Nanobody mutations at a helical site on a bacterial DUF86 protein

An arginine projected from a helix at the heart of the site, offering both a charged tip and a long, greasy stem. Lysines, tyrosines and aliphatic side chains lay around it. The target was a bacterial DUF86 domain-containing protein, and the binder was a nanobody of 117 residues. All structures and outcomes here were predicted by computation, and none came from an assay.

Target sequence: MTNLMLIEDKISSIKKYLKILERYKKLSRKEIEQNIDLRGAVERYLYLVTQATIDLAETIIAYKKFRKPTTYSENFDILKEETVISTDLTKNMIDMAGFRNIMTHDYDKLDYKKIYDVLKNKLTDIEKFVKSVSKYLSI

Starting nanobody: QVQLVESGGGLVQSGDSLRLSCTASGRSISFLLMGWYRQAPGKRRELVADIFPGGVTLYADSVKGRFTISRDNTKDTVYLQMNSLKPEDTAVYYCNALSLETGDEYWGKGTQVTVSS

Computed backbone of the complex, before any changes:
Amino acid sequence: MTNLMLIEDKISSIKKYLKILERYKKLSRKEIEQNIDLRGAVERYLYLVTQATIDLAETIIAYKKFRKPTTYSENFDILKEETVISTDLTKNMIDMAGFRNIMTHDYDKLDYKKIYDVLKNKLTDIEKFVKSVSKYLSI
Amino acid sequence: QVQLVESGGGLVQSGDSLRLSCTASGRSISFLLMGWYRQAPGKRRELVADIFPGGVTLYADSVKGRFTISRDNTKDTVYLQMNSLKPEDTAVYYCNALSLETGDEYWGKGTQVTVSS
């Protein structure tokens, strides 16, 4: 499997999780918050899409042989330096990495208003990221 | 591979009811997100209703209170009960299945619903 094929597989995974989340996005905050199964599913797919996005950045950096990151957020700084993504998108993607970290390490600090805000308002940043890297790689 | 076959469409008058069925083959629908979409002439396909594996339902605002989606996992069949039909409900209705495991999406061939005034 080529390194470009690995990138395409990660993009496919991100698109899968976004498609699933789009179906959940149509539910109200109250409907999701009051149903433990819906909450669990939304949190799971938000974790999966954010992790897959970080993995995609790491895979592109390795494929293009850019400088090595030392943190998850640095992946997006490197892609900015190489003009793969814009400054504004970089800030949003670093915020998304922070959200993923809170979901895994500081669950008690996770406000459901934040989870719902990400579901409703922040998935477009991931879509833009996929679009920008796809354009950069001509895929 | 999932195949979806819709039935129950037809020509009815405003105010009438219809019940659409969608039968799946190839795998159980127990872990699929099932839904109904519709496409009127010259319009984009739109969501009508979803039913999640656990039974939670979601409706487009235009059909809330008139349409009910349900599932029978033992028959691998999803239903759309359409009450108080209006001419604006005229469309081809498509069954949709989304695998939450793989992200694969499946569509039926559609069934025509025509509501005359």
């Amino acid at each position: 499997m080529t390194n470009l094929m690995l990138i395409e597989d990660k993009i496919s995974s991100i698109k899968k999780y976004l498609k699933i989340l789009e179906r959940y996005k149509k539910l109200s905050r109250k409907e999701i918050e009051q149903n433990i199964d819906l909450r669990g599913a939304v949190e799971r797919y938000l974790y999966l899409v954010t992790q897959a996005t970080i993995d995609l950045a790491e895979t592109i950096i390795a494929y293009k042989k850019f400088r090595k990151p030392t943190t998850y957020s640095e992946n997006f700084d490197i892609l900015k330096e190489e003009t793969v993504i814009s400054t504004d998108l970089t800030k949003n993607m670093i915020d998304m990495a922070g959200f993923r970290n809170i979901m895994t390490h500081d669950y008690d600090k996770l406000d459901y208003k934040k989870i719902y805000d990400v579901l409703k308002n922040k998935l477009t940043d991931i879509e833009k990221f996929v679009k920008s890297v796809s354009k950069y790689l001509s895929i | 591979q999932v195949q979806l076959v819709e039935s129950g469409g037809g020509l009815v008058q405003s105010g009438d009811s219809l019940r659409l069925s969608c039968t799946a083959s190839g795998r159980s629908i127990s872990f699929l997100l099932m839904g109904w979409y519709r496409q009127a002439p010259g319009k984009r396909r739109e969501l009508v209703a979803d039913i999640f594996p656990g039974g939670v339902t979601l409706y487009a605002d235009s059909v809330k209170g008139r349409f009910t989606i349900s599932r029978d996992n033992t028959k691998d069949t999803v239903y759309l009960q359409m009450n108080s039909l209006k001419p604006e409900d005229t469309a081809v209705y498509y069954c949709n299945a989304l695998s939450l495991e793989t992200g694969d999406e499946y569509w039926g061939k559609g069934t025509q619903v025509t509501v005359s005034s």

Residues were numbered sequentially along each chain, without an antibody numbering scheme. In the starting model, the target's arginine, R23, met the binder's L33, D50 and N96. The binder's CDR2 loop also covered target Y24, L27 and L38, while CDR3 reached target K19, I20 and Y45. Each round mutated the best design so far, called the parent sequence.

In round 1, the L58T+L100G+E105D variant was built from the starting design and was predicted to bind neither more strongly nor more weakly. Threonine at framework position 58 still rested on target K26 and also reached L27. In CDR3, G100 gave up packing against target I20 but kept the backbone hydrogen bond to Y45, which needs no side chain, and D105 preserved the salt bridge to target K19. The parent sequence stayed unchanged.

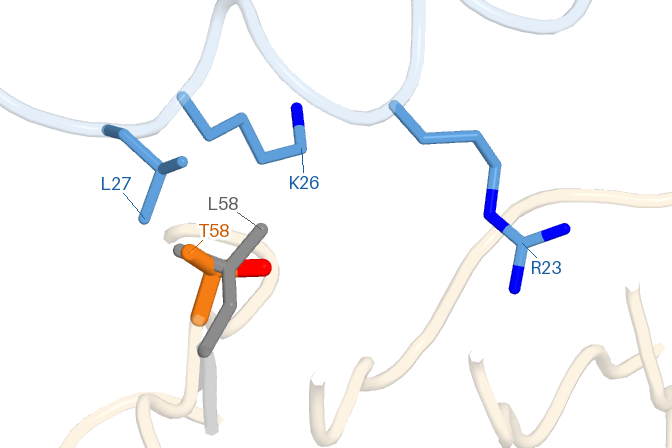
L58T is shown near target R23, K26 and L27, with the old side chain gray, the new one orange and target residues blue. Each close-up shows one of several predicted models, with close polar atoms joined by dashes; the text goes by what most predictions agree on, which may be fewer bonds.

In round 2, the effect of F52Y+G54E+L100K on predicted binding was favorable. In CDR2, Y52 kept a ring against target Y24 and L27 and added packing on R23 and a hydrogen bond to its backbone. Where glycine had made no steady contact, E54 lay against target Y24, D37 and L38 and hydrogen-bonded to Y24. K100 left target I20, hydrogen-bonded to Y24 and packed against Y45, keeping its backbone bond there.

Elsewhere, binder L33 gained a backbone hydrogen bond to target R23 and contact with Y24, binder Y37 bonded to target K26, and binder D50 lost its salt bridge to R23. Side chains able both to pack and to hydrogen-bond plausibly suited this mixed surface, though none could be credited alone. All three mutations were carried forward.

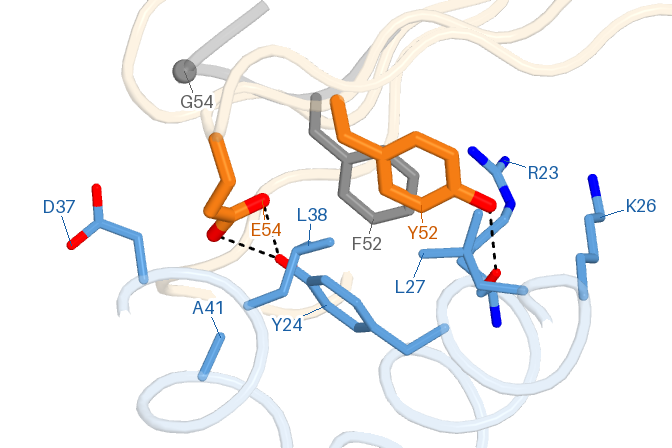
F52Y and G54E are shown with target R23, Y24, L27, D37 and L38.

Given E54G, the round 3 variant was expected to roughly equal the parent sequence in binding. Glycine only grazed target N35 and D37, and the hydrogen bonds to target Y24 from binder positions 54 and 100 disappeared, along with K100's packing on target Y45. These contacts therefore seemed dispensable in this background. The parent sequence kept E54.

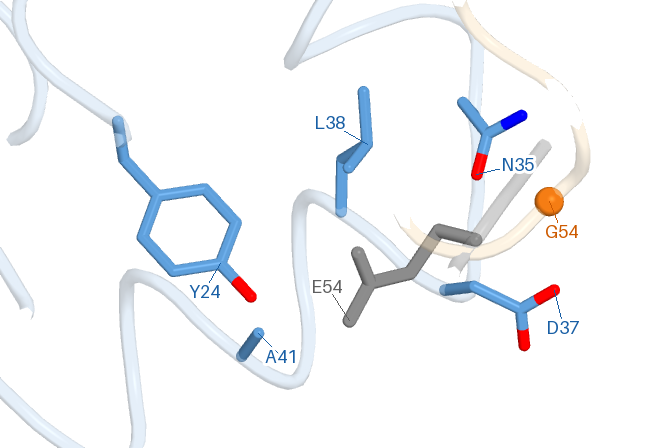
E54G is shown with target Y24, N35, D37 and L38.

The Y52L variant of round 4 was predicted to be a far weaker binder. Tyrosine had spanned target R23, Y24 and L27 while bonding to the R23 backbone, and with leucine the nanobody could not be placed reliably. Hydrophobic character alone apparently could not replace a broad ring and its hydroxyl.

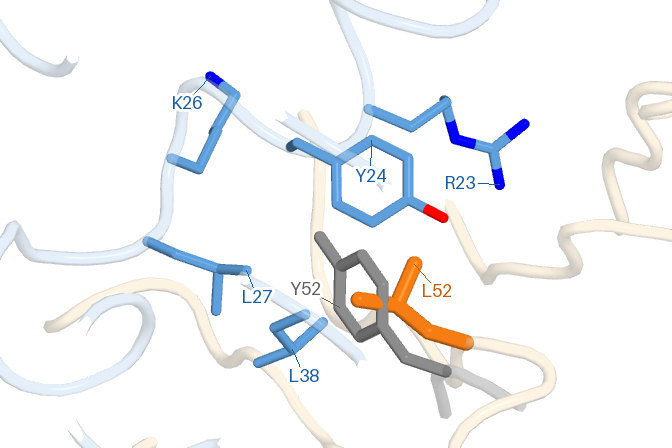
Y52L is shown with target R23, Y24 and L27.

In round 5, the effect of L33R on modelled binding was severely detrimental. This CDR1 leucine had nestled against target R23 and Y24, and the variant had no convincing binding mode. A long cation beside the target's own arginine probably brought repulsion and crowding.

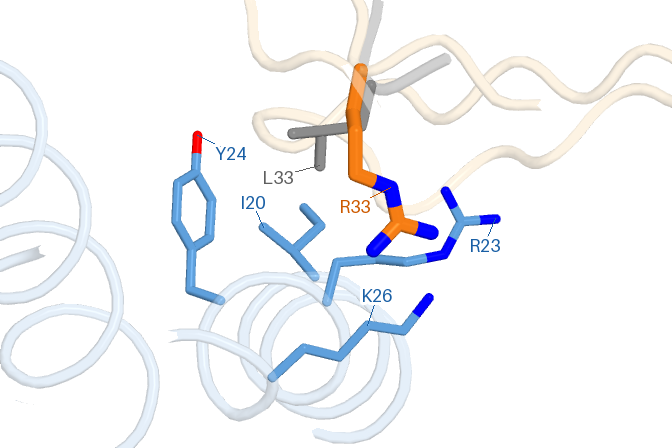
L33R is overlaid on the earlier pose beside target I20, R23 and Y24.

With L58M+G103K+E105Q, the round 6 variant was expected to fall far short of the parent sequence. Binder L58 had leaned on target K26, G103 had skimmed target K16 and K19, and E105 had by then paired with target R23. No dependable complex emerged. Adding a positive charge and removing a negative one near such a basic surface was a likely cause, although the mutations were not separated.

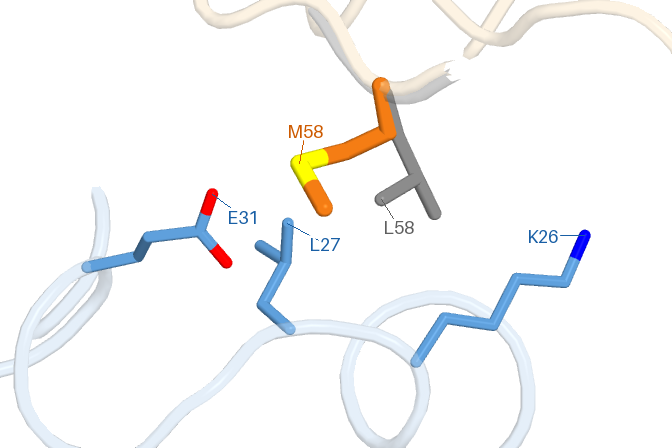
L58M is overlaid on the earlier pose beside target K26, L27 and E31.

Round 7 produced the V56A variant, computed to be the stronger binder. In CDR2, valine had touched target L38, whereas alanine touched both L27 and L38, and binder E54 gained a backbone hydrogen bond to target N35. The smaller side chain may have let the loop settle closer. V56A joined the parent sequence.

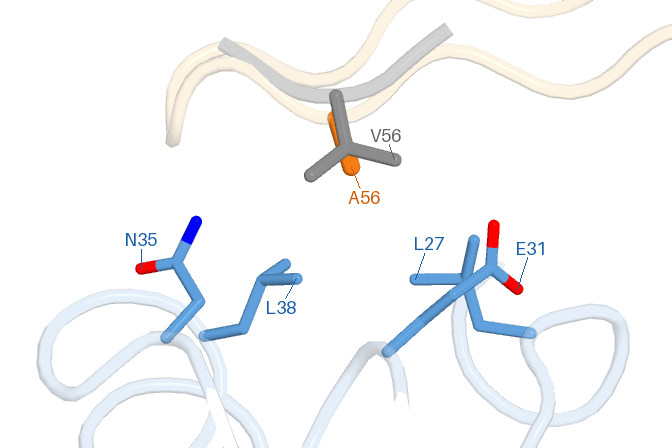
V56A is shown with target L27, E31, N35 and L38.

In round 8, M34D+E54L+S99V had a strongly detrimental effect on predicted binding. Binder M34 and S99 had only brushed target R23 and I20, respectively, while E54 had engaged target Y24, N35, D37, L38 and A41. The variant's placement was uncertain. Leucine may have suited that partly polar patch poorly, and aspartate at position 34, which normally faces the nanobody core, may have disturbed the fold.

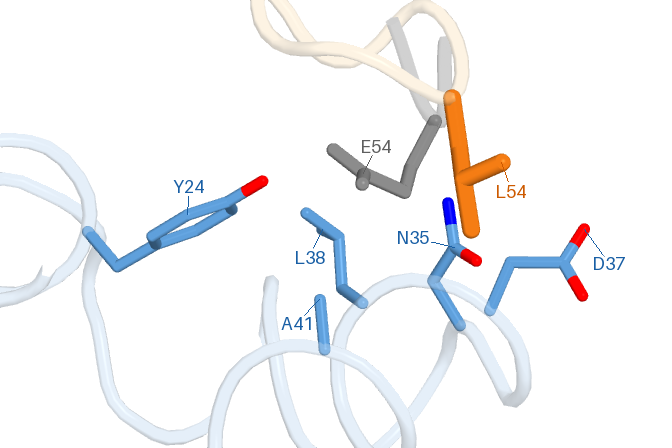
E54L is overlaid on the earlier pose beside target Y24, N35, D37 and L38.

Given E101P, the round 9 variant was expected to bind far less well than the parent sequence. This CDR3 glutamate had made only glancing contact with target K16, so the contacts did not explain why no reliable complex was found. Proline might have forced the loop out of shape next to binder K100.

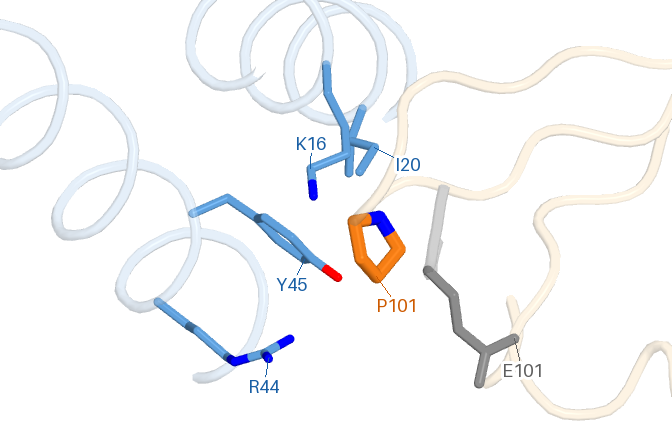
E101P is overlaid on the earlier pose beside target K16, I20, R44 and Y45.

The L33I variant of round 10 was predicted to be neither stronger nor weaker. Isoleucine kept the packing against target R23 and Y24 but lost the backbone hydrogen bond. Meanwhile, binder D50 regained its salt bridge to target R23, and K100 packed against target Y24. The position evidently tolerated a similar aliphatic shape, but the parent sequence retained leucine.

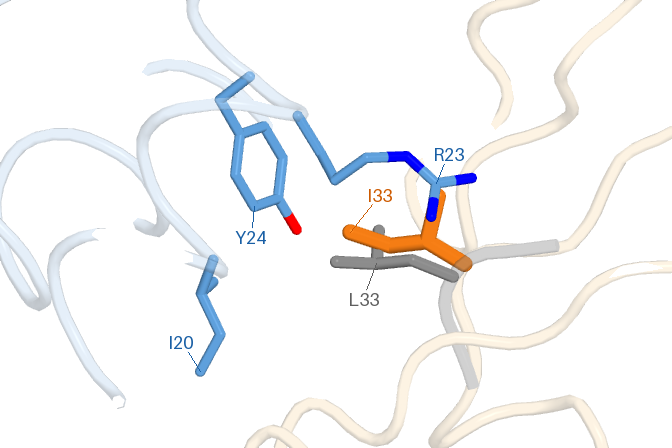
L33I is shown with target I20, R23 and Y24.

In round 11, the computed effect of L33I+Y52N+N96Q was highly unfavorable. All three original residues had contacted target R23, N96 through a hydrogen bond, and the variant could not be positioned with confidence. Since L33I alone had been tolerated, suspicion fell on the missing ring at 52, the longer amide at 96, or both.

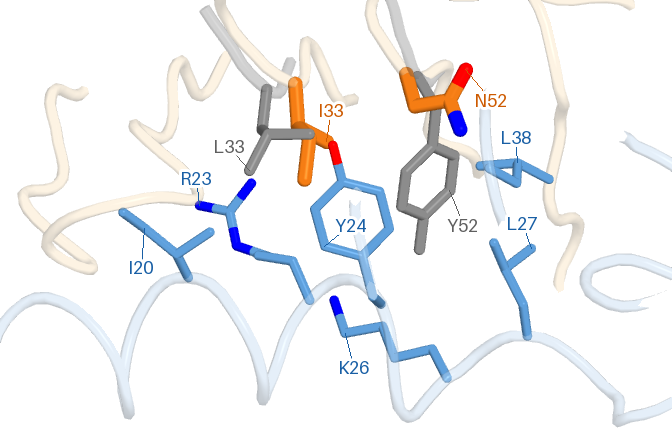
Y52N and L33I are overlaid on the earlier pose beside target R23, Y24 and L27.

With L33K+E54R+T102P, the round 12 variant was expected to trail the parent sequence by a wide margin. L33 had sat against target R23, E54 against target Y24 and its neighbors, and T102 had scarcely reached target K16. No trustworthy arrangement remained. Lysine at 33 echoed the earlier arginine there, but the charge reversal or the CDR3 proline could also have contributed.

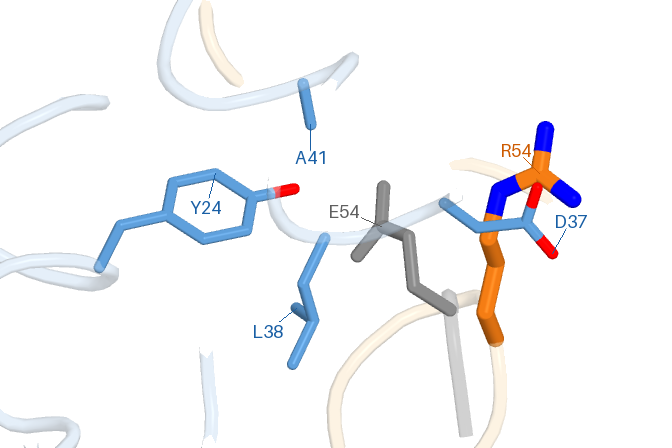
E54R is overlaid on the earlier pose beside target Y24, D37, L38 and A41.

Round 13 gave the D50A variant, modelled as a much weaker binder. In the parent sequence this CDR2 aspartate formed a salt bridge with target K26, and with alanine the binding mode became unclear. An acid here probably helped offset the neighboring positive charges of target R23 and K26.

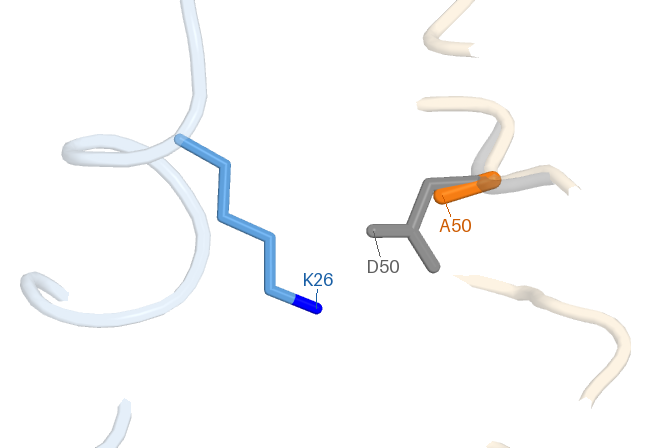
D50A is overlaid on the earlier pose beside target K26.

In round 14, the effect of E54G+K100L+G103V on predicted binding was sharply detrimental. G54 kept only a faint touch on target D37. L100 held its backbone bond to target Y45 but traded its other contacts for I20, and V103 exchanged a backbone bond to target K19 for packing on K16 and I20. Binder L33 lost its bond to target R23 and A56 left target L27, although D50 and E105 gained salt bridges to target R23 and K19, respectively. E54G had been neutral in an earlier background, so the CDR3 mutations or the combination seemed likelier causes.

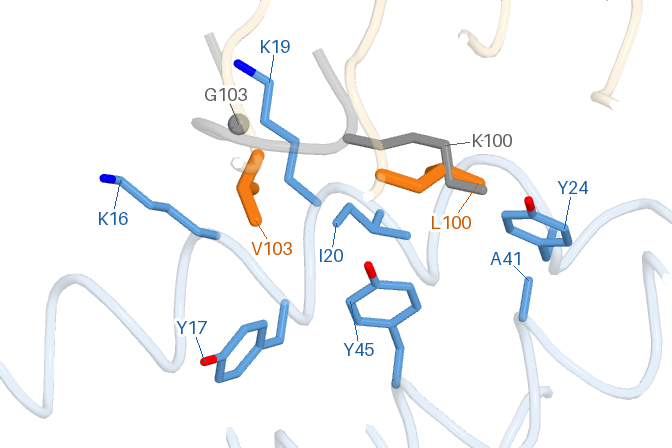
K100L and G103V are shown with target K16, K19, I20, Y24 and Y45.

Given L98I, the round 15 variant was expected to surpass the parent sequence in binding. This CDR3 residue stayed against target K19 and R23 but left I20. Binder E105 moved its salt bridge from target R23 to K19 and packed there, while G103 lost its backbone bond to that lysine. The different branching may have seated the loop better, though the contacts gave no clear explanation. L98I was carried forward.

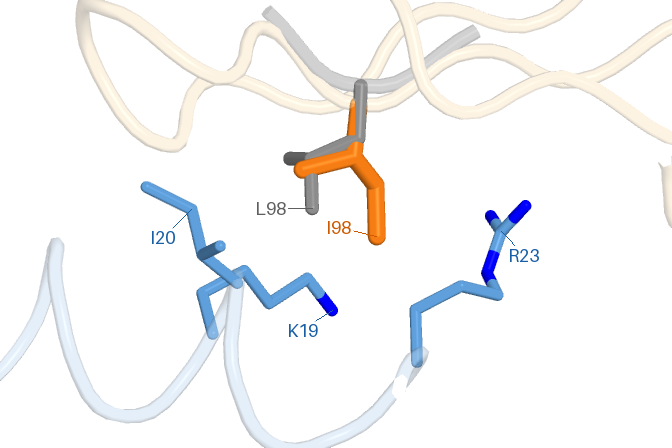
L98I is shown with target K19, I20 and R23.

The E54L variant of round 16 was predicted to be a far weaker binder. Glutamate had hydrogen-bonded to target Y24 and, through the backbone, to N35, while leucine yielded no credible complex. Because glycine had been tolerated, the likelier problem was a branched, greasy side chain in a partly polar patch, more than the loss of glutamate.

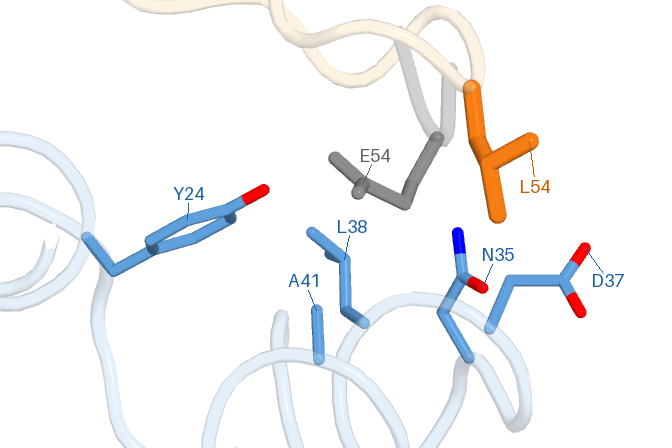
E54L is overlaid on the earlier pose beside target Y24, N35, D37 and A41.

In round 17, L33I+Y52V+E54R had a strongly adverse effect on modelled binding. The original residues had all met target Y24, with L33 and Y52 also holding target R23, and the variant found no well-defined position. Removing the ring at 52 fitted the earlier losses there, though arginine at 54 may have added to the harm.

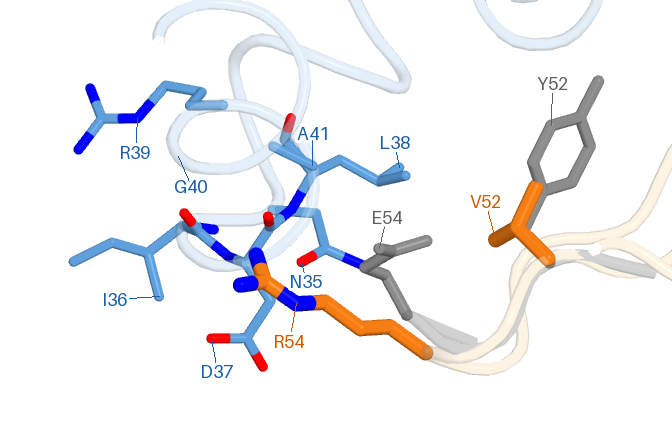
E54R and Y52V are overlaid on the earlier pose beside target N35, D37, L38 and A41.

The best design overall came from round 15 and carried F52Y+G54E+V56A+L98I+L100K. It was predicted to bind far better than the starting nanobody, with a confidently modelled interface.

Final nanobody: QVQLVESGGGLVQSGDSLRLSCTASGRSISFLLMGWYRQAPGKRRELVADIYPEGATLYADSVKGRFTISRDNTKDTVYLQMNSLKPEDTAVYYCNAISKETGDEYWGKGTQVTVSS

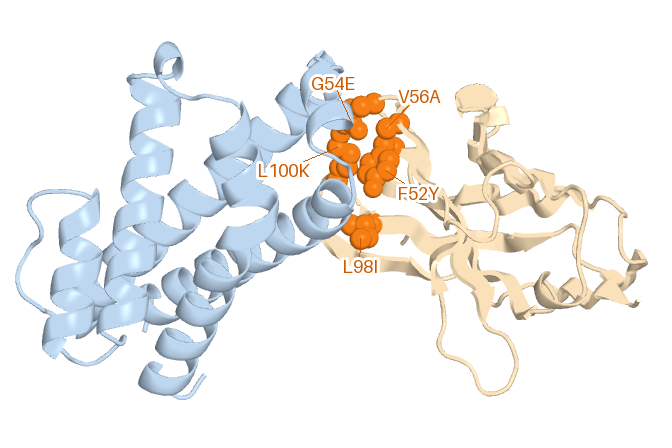
The whole final complex is shown with the target pale blue, the binder pale orange and side chains that differ from the start as orange spheres.

The predictions favored a binder that surrounded target R23 and Y24 with close packing and hydrogen bonds. On the binder, that meant an aromatic ring at 52, tyrosine in the best design, and leucine or isoleucine at 33. It also meant an acid at 50 facing target R23 and K26, a small alanine at 56 and isoleucine at 98. Binder Y37, L58, N96, K100 and E105 completed the interface, though their separate contributions were untested, and position 54 accepted glutamate or glycine. The predictions argued against a positive charge at 33, leucine at 54, proline at 101, and removal of the ring at 52 or the acid at 50. Less certainly, they disfavored making CDR3 more positive where it faced target K16 and K19.